The target is an excisionase-family DNA binding domain from unclassified Bacteroidales.

Target sequence: MNANERLTIEEAAAYIGYAPSYLRKLMMRGKIPYRKFGKRCFFFREDIDAAIFFASKEVNCCIKGTKRN

Starting nanobody, numbered sequentially along the chain: QVQLVESGGGSVQAGGSLRLSCAASGQTDGEVALGWFRQAPGKEREGVAALGVDDGQTYYADSVKGRFTVSLDNAKNTVYLQMNSLKPEDTALYYCAALAEVIDDDGGPYLYVYWGQGTQVTVSA

The two are predicted to dock like this:
């Protein structure tokens, strides 16, 4: 059955390919879905994937941020 | 909080049609996008169709373009997926999802994804 993979901020950042500090910026701006339990934040991979798909009509928009080399 | 309830799944032969429904209830005023995702056995969940609430624009996975249509009935808070020309590879558990902007106790906006429980679609050759 489906196991929602819980990710820490650092794990989610690694999954997406962003620095954790940039991911925190997206969280503060309301640009990426996350869950809160008290003061702790975590992500479900499926929520991140859904957000990417919902943003696809505008192609590479809300969680991509600045390209870098 | 938002509750999503899917219905309309079932079994059909290849070439057939089905219409899925997803009724949304609760605090739906923050929804910015609604959509359908699917998961076949042994595969990752994938996006199928999405609809923007504000602009009504739609987006489809390449594998379903021209065959599937997503639509929204605002009066009923219900999103639909019309599935035509079904193929065996469309067999999956189909989930409704909503992307919503939420203002929490901290007063800051954040995004939340709500998921339904899923409805099974089976397409036999």
């Amino acid at each position: 059955m489906n196991a929602n993979e819980r990710l820490t901020i650092e794990e989610a950042a690694a999954y997406i390919g962003y620095a954790p500090s940039y991911l925190r910026k997206l969280m503060m701006r309301g640009k990426i879905p996350y869950r809160k339990f008290g003061k702790r934040c975590f992500f479900f991979r499926e929520d991140i994937d859904a957000a990417i798909f919902f943003a696809s009509k505008e192609v590479n928009c809300c969680i991509k941020g600045t390209k870098r080399n | 909080q938002v509750q999503l309830v899917e219905s309309g799944g079932g079994s059909v032969q290849a070439g057939g049609s089905l219409r899925l429904s997803c009724a949304a209830s609760g605090q739906t005023d923050g929804e910015v996008a609604l959509g359908w995702f699917r998961q076949a056995p042994g595969k990752e969940r994938e996006g199928v169709a999405a609809l923007g609430v504000d602009d009504g624009q739609t987006y489809y996975a390449d594998s379903v373009k021209g065959r599937f249509t997503v639509s929204l009935d605002n009066a009923k808070n219900t999103v639909y997926l019309q599935m035509n020309s079904l193929k065996p590879e469309d067999t999956a558990l189909y989930y409704c999802a909503a992307l919503a902007e939420v203002i929490d106790d901290d007063g800051g906006p954040y995004l939340y994804v709500y998921w339904g429980q899923g409805t099974q679609v089976t397409v036999s050759a």

All structures and binding effects here are model predictions, and experiments might tell a different story.

## Round 1: position 112

We began in the nanobody's CDR3 with Tyr112Thr, which was predicted to stabilize the complex and became the running best. The tyrosine had hydrogen-bonded to the target's Arg35 and rested against it, whereas threonine bonded to the backbone of neighbouring Tyr34. The binder's Leu111 also paired backbone to backbone with Tyr34, suggesting that the smaller residue let the loop settle closer. Binder Leu99 gained contact with target Pro33, and binder Asp104 reached target Lys36 as Asp106 lost its salt bridge there.

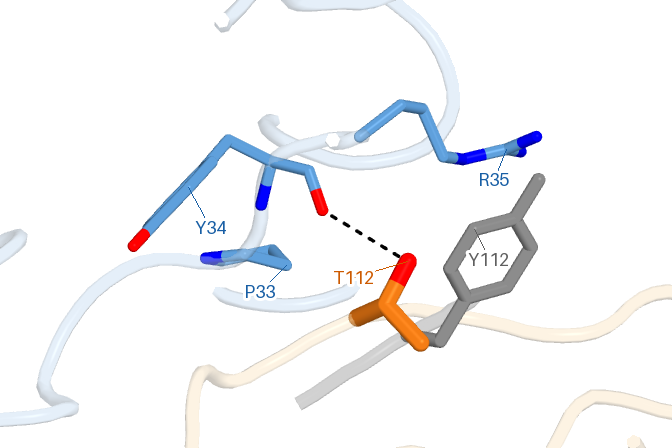
Tyr112Thr, with the old side chain in gray, the new one in orange, and target residues Pro33, Tyr34 and Arg35 in blue. Each close-up shows one of several predicted models, with close polar atoms joined by dashes; the discussion ignores those that don't recur across predictions.

## Round 2: position 111

Next door in CDR3, Leu111Tyr was predicted to destabilize the complex severely, so we kept leucine. It had nestled against a target loop made of Gly30, Lys31, Ile32 and Pro33. Tyrosine preserved the backbone pairing with target Tyr34 but lost Lys31 and Ile32. Its long, flat ring probably could not follow the contour of that loop.

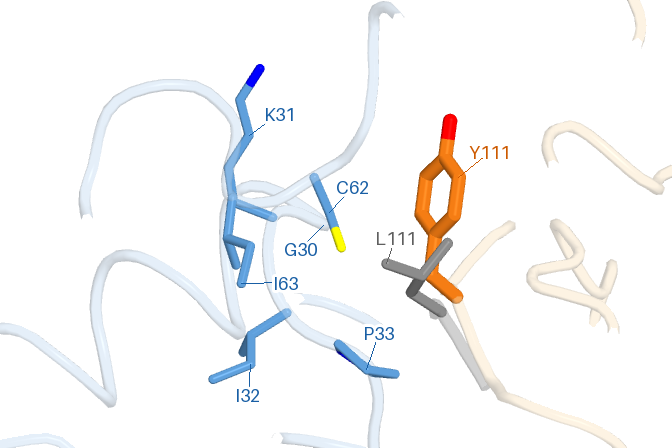
Leu111Tyr beside target Gly30, Lys31, Ile32 and Pro33.

## Round 3: positions 34, 35 and 111

Leu34Gly + Gly35Ser + Leu111Tyr combined CDR1 mutations with that same tyrosine. A large destabilization was predicted, and the running best stood. Binder Leu34 and Gly35 had only grazed target Phe54, and the variant could not be placed reliably on the target. Since Leu111Tyr had been costly alone, we could not tell what the others contributed.

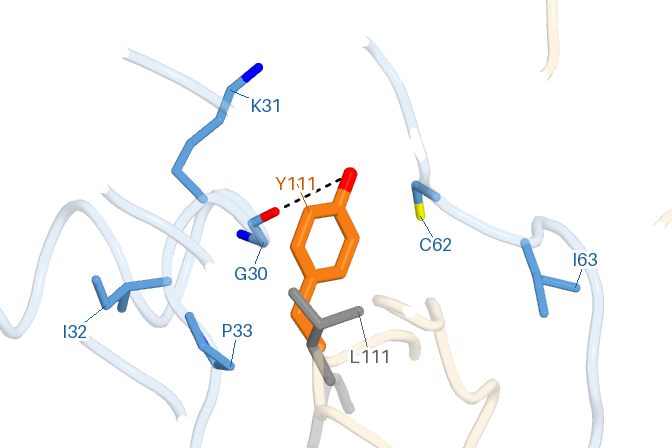
Leu111Tyr from the combined variant, with target Gly30 through Pro33, Cys62 and Ile63.

## Round 4: position 108

Gly108Gln, in CDR3, was predicted to stabilize the complex and gave us a new running best. Neither residue touched the target consistently, so the contacts did not explain the gain. Glycine is unusually flexible, and replacing it may have steadied the loop, though that was only a guess.

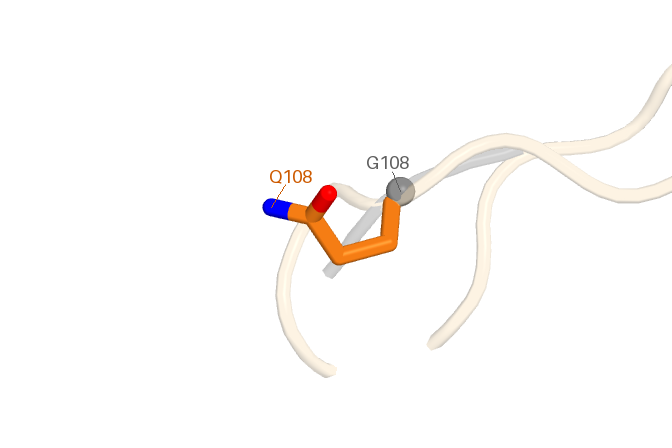
Gly108Gln, with no target residue near enough to be drawn.

## Round 5: position 110

With Tyr110Gln in CDR3, the prediction was a less stable complex, and we held on to tyrosine. Its ring had lain against target Tyr34 and Lys36. Glutamine still touched Tyr34 and hydrogen-bonded to its backbone, but left Lys36, and the binder shifted. Binder Asp106 regained its salt bridge to Lys36, while Leu111 lost target Gly30 and its backbone pairing, and Leu99 lost target Pro33. The new polar contacts apparently did not repay those losses.

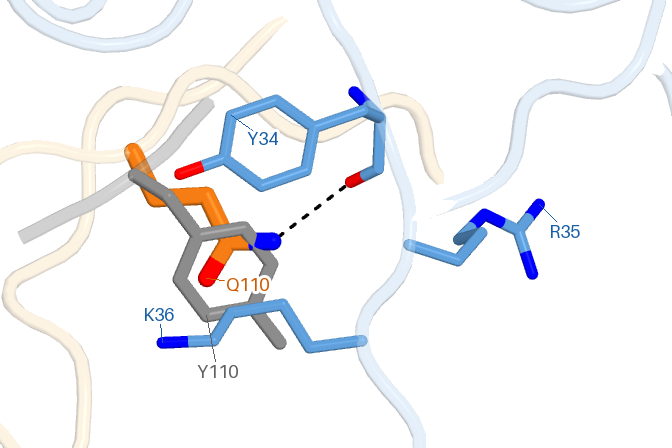
Tyr110Gln near target Tyr34, Arg35 and Lys36.

## Round 6: position 57

In CDR2, Gln57Asp left predicted stability essentially unchanged and was not adopted. Both side chains merely brushed target Val59, and the added negative charge found no partner.

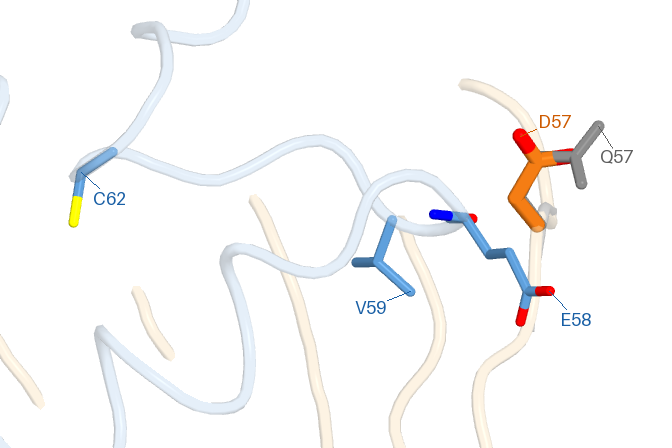
Gln57Asp with target Glu58, Val59 and Cys62.

## Round 7: positions 33, 99 and 101

Ala33Asn + Leu99Glu + Glu101Leu changed CDR1 and CDR3 together. The set was predicted to stabilize the complex, and all three mutations entered the running best. Asn33 lay against target Phe54, as alanine had. Glu99 also kept Phe54 but gave up leucine's contacts with target Pro33 and Ile63. Leu101 just reached target Gly30, where glutamate had made no lasting contact. These contacts offered no clear reason for the gain, and no single mutation could take the credit.

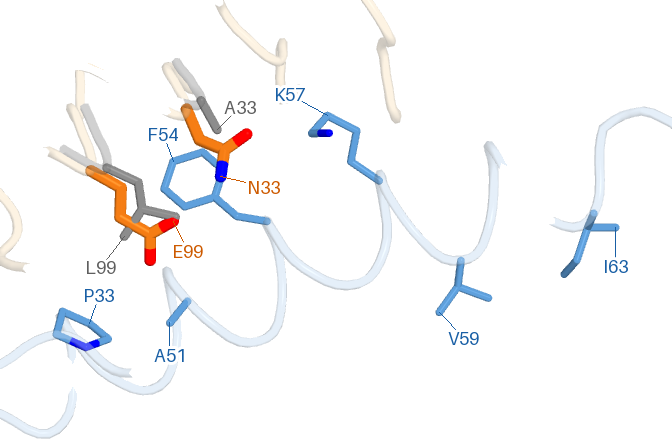
Leu99Glu and Ala33Asn among target residues including Pro33, Phe54, Lys57 and Ile63.

## Round 8: position 52

The CDR2 mutation Gly52Asn made no appreciable difference to predicted stability, so glycine stayed. It had been only marginally in touch with target Lys57, and asparagine formed no persistent contact, leaving little to gain or lose.

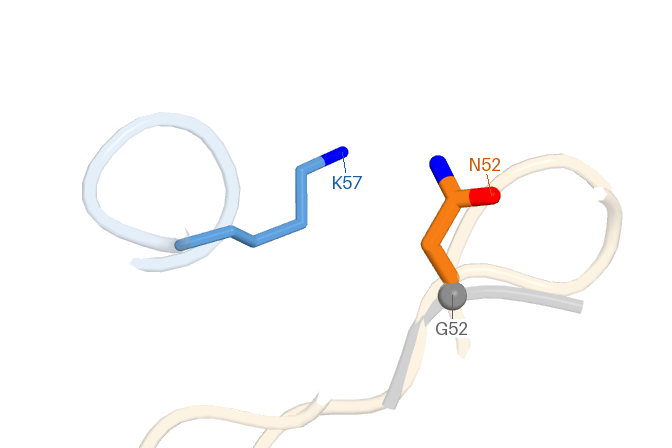
Gly52Asn near target Lys57.

## Round 9: position 33

Back in CDR1, Asn33Leu was predicted to destabilize the complex and was dropped. Leucine kept the contact with target Phe54 and added target Lys57, so the contacts alone did not account for the loss. Perhaps a bulkier, nonpolar group suited the lysine's surroundings less well than a compact amide.

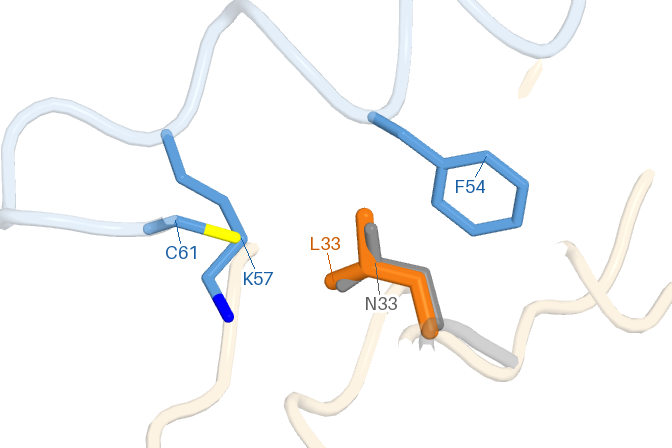
Asn33Leu with target Phe54, Lys57 and Cys61.

## Round 10: positions 35, 51 and 59

For Gly35Leu + Leu51Arg + Tyr59Phe, spanning CDR1 and CDR2, the model predicted a far less stable complex, and none was retained. Leu35 pressed against target Ala50 and Phe54, where glycine had hardly made contact. Arg51 grazed target Phe54 instead of Lys57, and Phe59 kept target Phe53 and Lys57 but lost Ser56.

Meanwhile the binder's Phe37 and Glu99 both came off Phe54, with Phe37 picking up target Asp49. Crowding by the new leucine was a plausible cause, but no mutation was isolated.

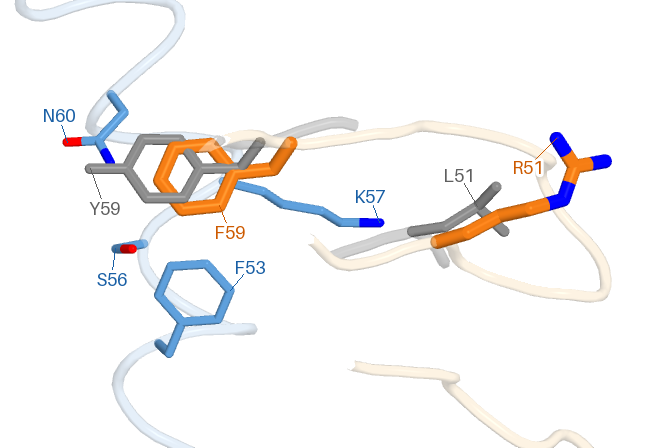
Tyr59Phe and Leu51Arg with target Phe53, Ser56, Lys57 and Asn60.

## Round 11: position 99

Glu99Thr, in CDR3, was predicted to destabilize the complex, leaving the running best as it was. Threonine touched target Phe54 just as glutamate did, but binder Leu111 lost target Lys31. The short, branched side chain may have altered how the loop sat, so that the cost appeared elsewhere.

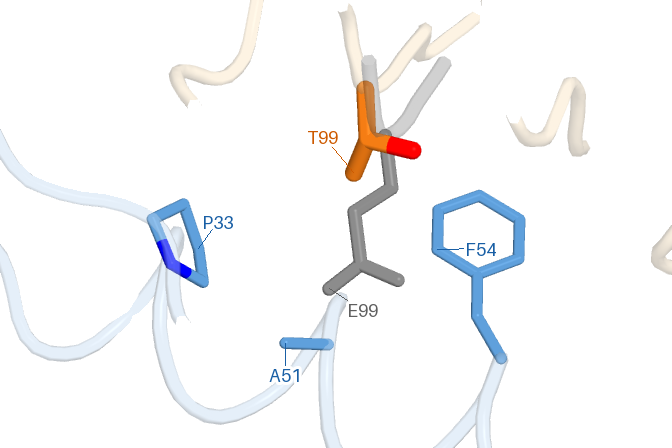
Glu99Thr with target Pro33, Ala51 and Phe54.

## Round 12: positions 55, 57 and 112

Asp55Ser + Gln57Met + Thr112Tyr altered CDR2 and restored the original tyrosine in CDR3. Predicted stability fell sharply, and we set the variant aside. In the running best, binder Asp55 formed a salt bridge with target Lys57, binder Gln57 now leaned on that lysine, and Thr112 bonded to the backbone of target Tyr34. The variant had no dependable binding position. Losing the charge pair and the threonine could both have mattered, but their effects could not be separated.

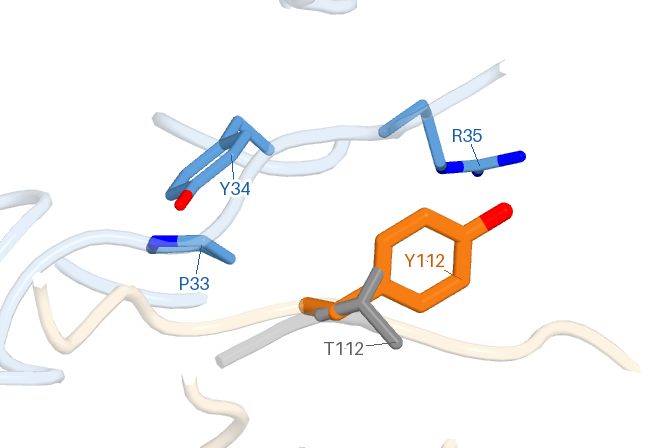
Thr112Tyr, with the variant laid onto the earlier design's pose, beside target Pro33, Tyr34 and Arg35.

## Round 13: position 112

Thr112Phe was predicted to destabilize the complex, so threonine remained. Phenylalanine has no hydroxyl, and the hydrogen bond to the backbone of target Tyr34 gave way to a glancing contact. As with the original tyrosine, a large ring seemed poorly suited to this spot.

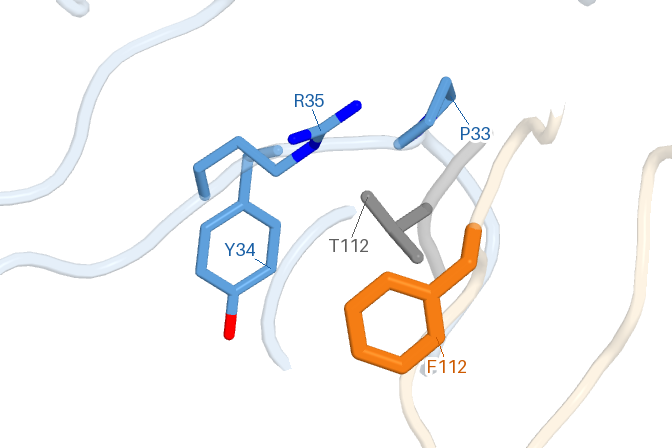
Thr112Phe beside target Pro33, Tyr34 and Arg35.

## Round 14: position 111

Leu111Ile lowered the predicted stability of the complex and was not kept. Like tyrosine, isoleucine held target Gly30, Pro33 and the backbone pairing with Tyr34, yet lost Lys31 and Ile32. A new contact between binder Ala50 and target Lys57 did not compensate. Isoleucine is leucine's isomer, branching closer to the backbone, which suggested that shape mattered here beyond hydrophobicity.

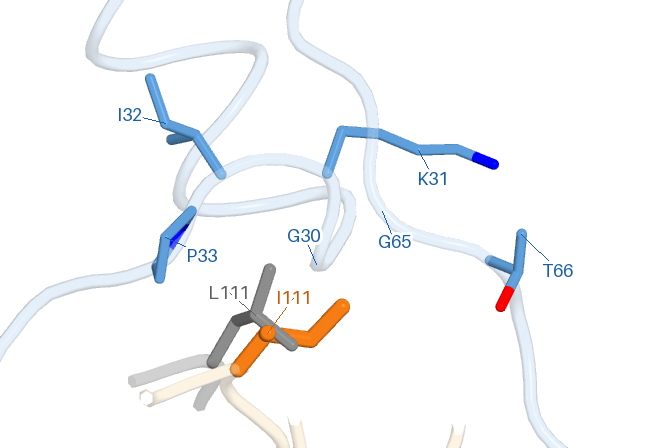
Leu111Ile against target Gly30, Lys31, Ile32 and Pro33.

## Round 15: position 110

Tyr110Phe was predicted to leave the complex about as stable as before, and we stayed with tyrosine. Phenylalanine covered the same target residues, Tyr34 and Lys36, so the hydroxyl appeared dispensable. A salt bridge from the binder's framework Arg45 to target Glu46 disappeared without evident cost.

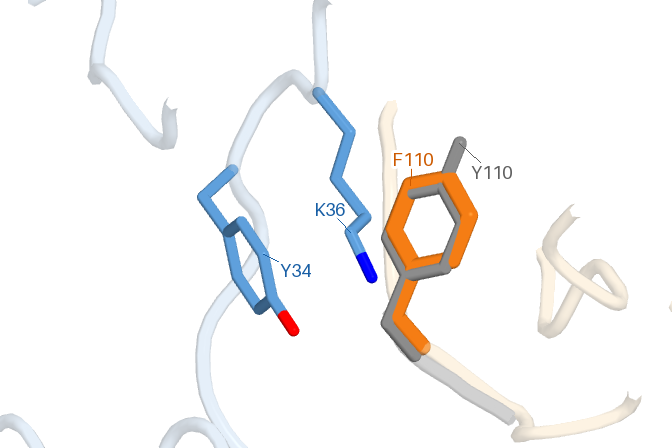
Tyr110Phe with target Tyr34 and Lys36.

## Round 16: position 112

A less stable complex was predicted for Thr112Ala, and the running best was unchanged. Alanine only skimmed target Pro33 and Tyr34, with no hydrogen bond to the Tyr34 backbone. Being small was therefore not enough. Threonine's advantage probably came from carrying a hydroxyl on a short side chain.

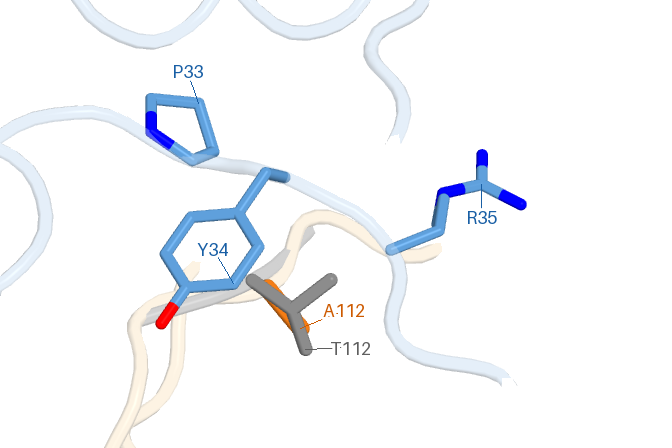
Thr112Ala beside target Pro33, Tyr34 and Arg35.

## Round 17: position 113

Val113Lys, in CDR3, was predicted to destabilize the complex greatly and was discarded. Valine had sat against target Pro33 and Asp47. Lysine might in principle have paired with that aspartate, but the model found no convincing arrangement for the complex. There was probably too little room for a long, charged side chain.

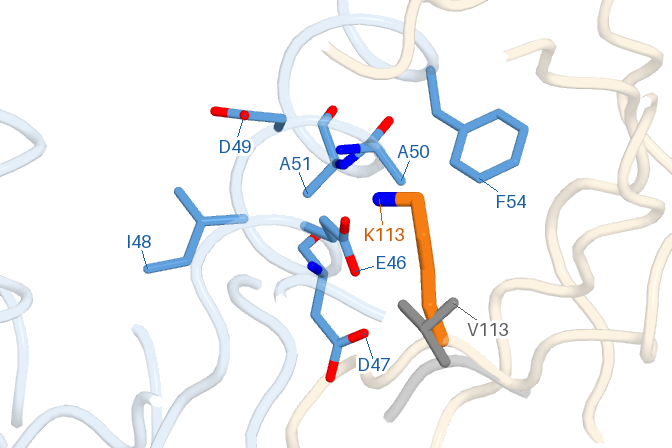
Val113Lys, with the variant laid onto the earlier design's pose, near target residues including Glu46, Asp47, Ala50 and Phe54.

## Round 18: position 110

Tyr110His brought a large predicted destabilization, so tyrosine stayed. Histidine touched target Tyr34 and hydrogen-bonded to its backbone, but no longer reached Lys36. Binder Thr112 lost its own bond to that backbone, and binder Asp104 stopped resting on Lys36, while Leu101 settled onto target Gly30. A smaller, polar ring apparently could not stand in for a six-membered one.

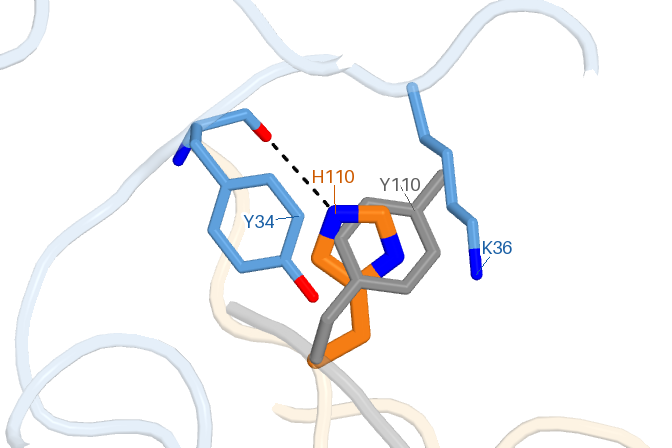
Tyr110His with target Tyr34 and Lys36.

## Round 19: position 110

Tyr110Gln, retried on the updated running best, was again predicted to destabilize the complex and was not carried forward. This time glutamine touched both target Tyr34 and Lys36, and binder Arg45 and Glu99 gained contacts with target Met1 and Ala51, respectively. But as with histidine, its bond to the Tyr34 backbone came with the loss of Thr112's, and binder Asp104 no longer lay against Lys36. Polar replacements here seemed to disturb their neighbours' interactions.

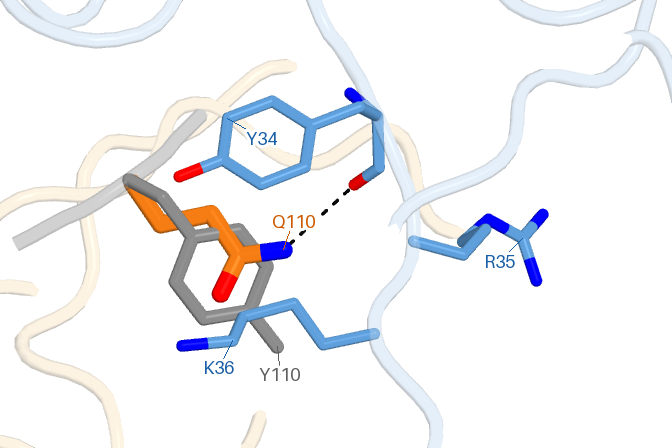
Tyr110Gln in the updated design, near target Tyr34, Arg35 and Lys36.

## The overall best

The best design came from round 7 and carried Ala33Asn + Leu99Glu + Glu101Leu + Gly108Gln + Tyr112Thr. Its complex was predicted to be far more stable than the starting one, with a confidently modelled interface.

Final sequence: QVQLVESGGGSVQAGGSLRLSCAASGQTDGEVNLGWFRQAPGKEREGVAALGVDDGQTYYADSVKGRFTVSLDNAKNTVYLQMNSLKPEDTALYYCAAEALVIDDDGQPYLTVYWGQGTQVTVSA

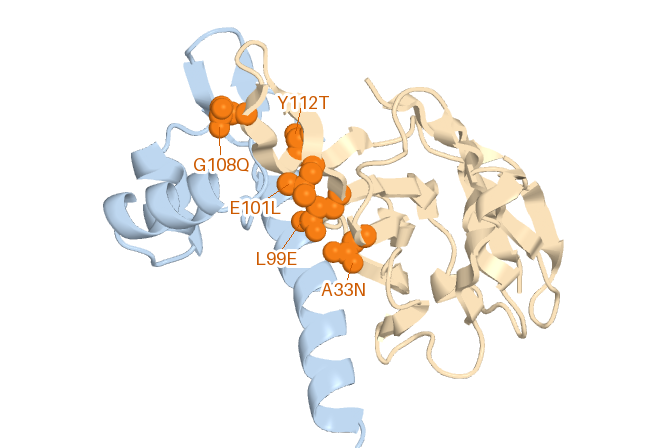
The whole final complex, with the target in pale blue, the binder in pale orange, and side chains that differ from the start as orange spheres.

## What the predictions favored

Along the target's stretch from Gly30 to Lys36, the predictions favored a closely fitted CDR3. That meant tyrosine or phenylalanine at binder position 110 against Tyr34 and Lys36, leucine at 111 against Gly30 through Pro33, threonine at 112 bonding to the Tyr34 backbone, and compact valine at 113 against Pro33 and Asp47. Glutamine was preferred to glycine at 108, despite lacking steady contact.

Around the target's Ala50, Phe53 and Phe54, the favored design placed binder Phe37, Ala50, Tyr59 and Trp115, although none was varied alone. Next to Phe54, asparagine was preferred to leucine at binder position 33, and glutamate to threonine at 99. Salt bridges joined binder Asp55, Asp104 and Arg45 to target Lys57, Lys36 and Glu46, though the last seemed expendable.

The predictions argued against glutamine or histidine at binder position 110, tyrosine or isoleucine at 111, aromatic rings or alanine at 112, and lysine at 113. Above all, they favored preserving CDR3's snug fit and its hydrogen bonds to the backbone of target Tyr34 over adding new contacts at their expense.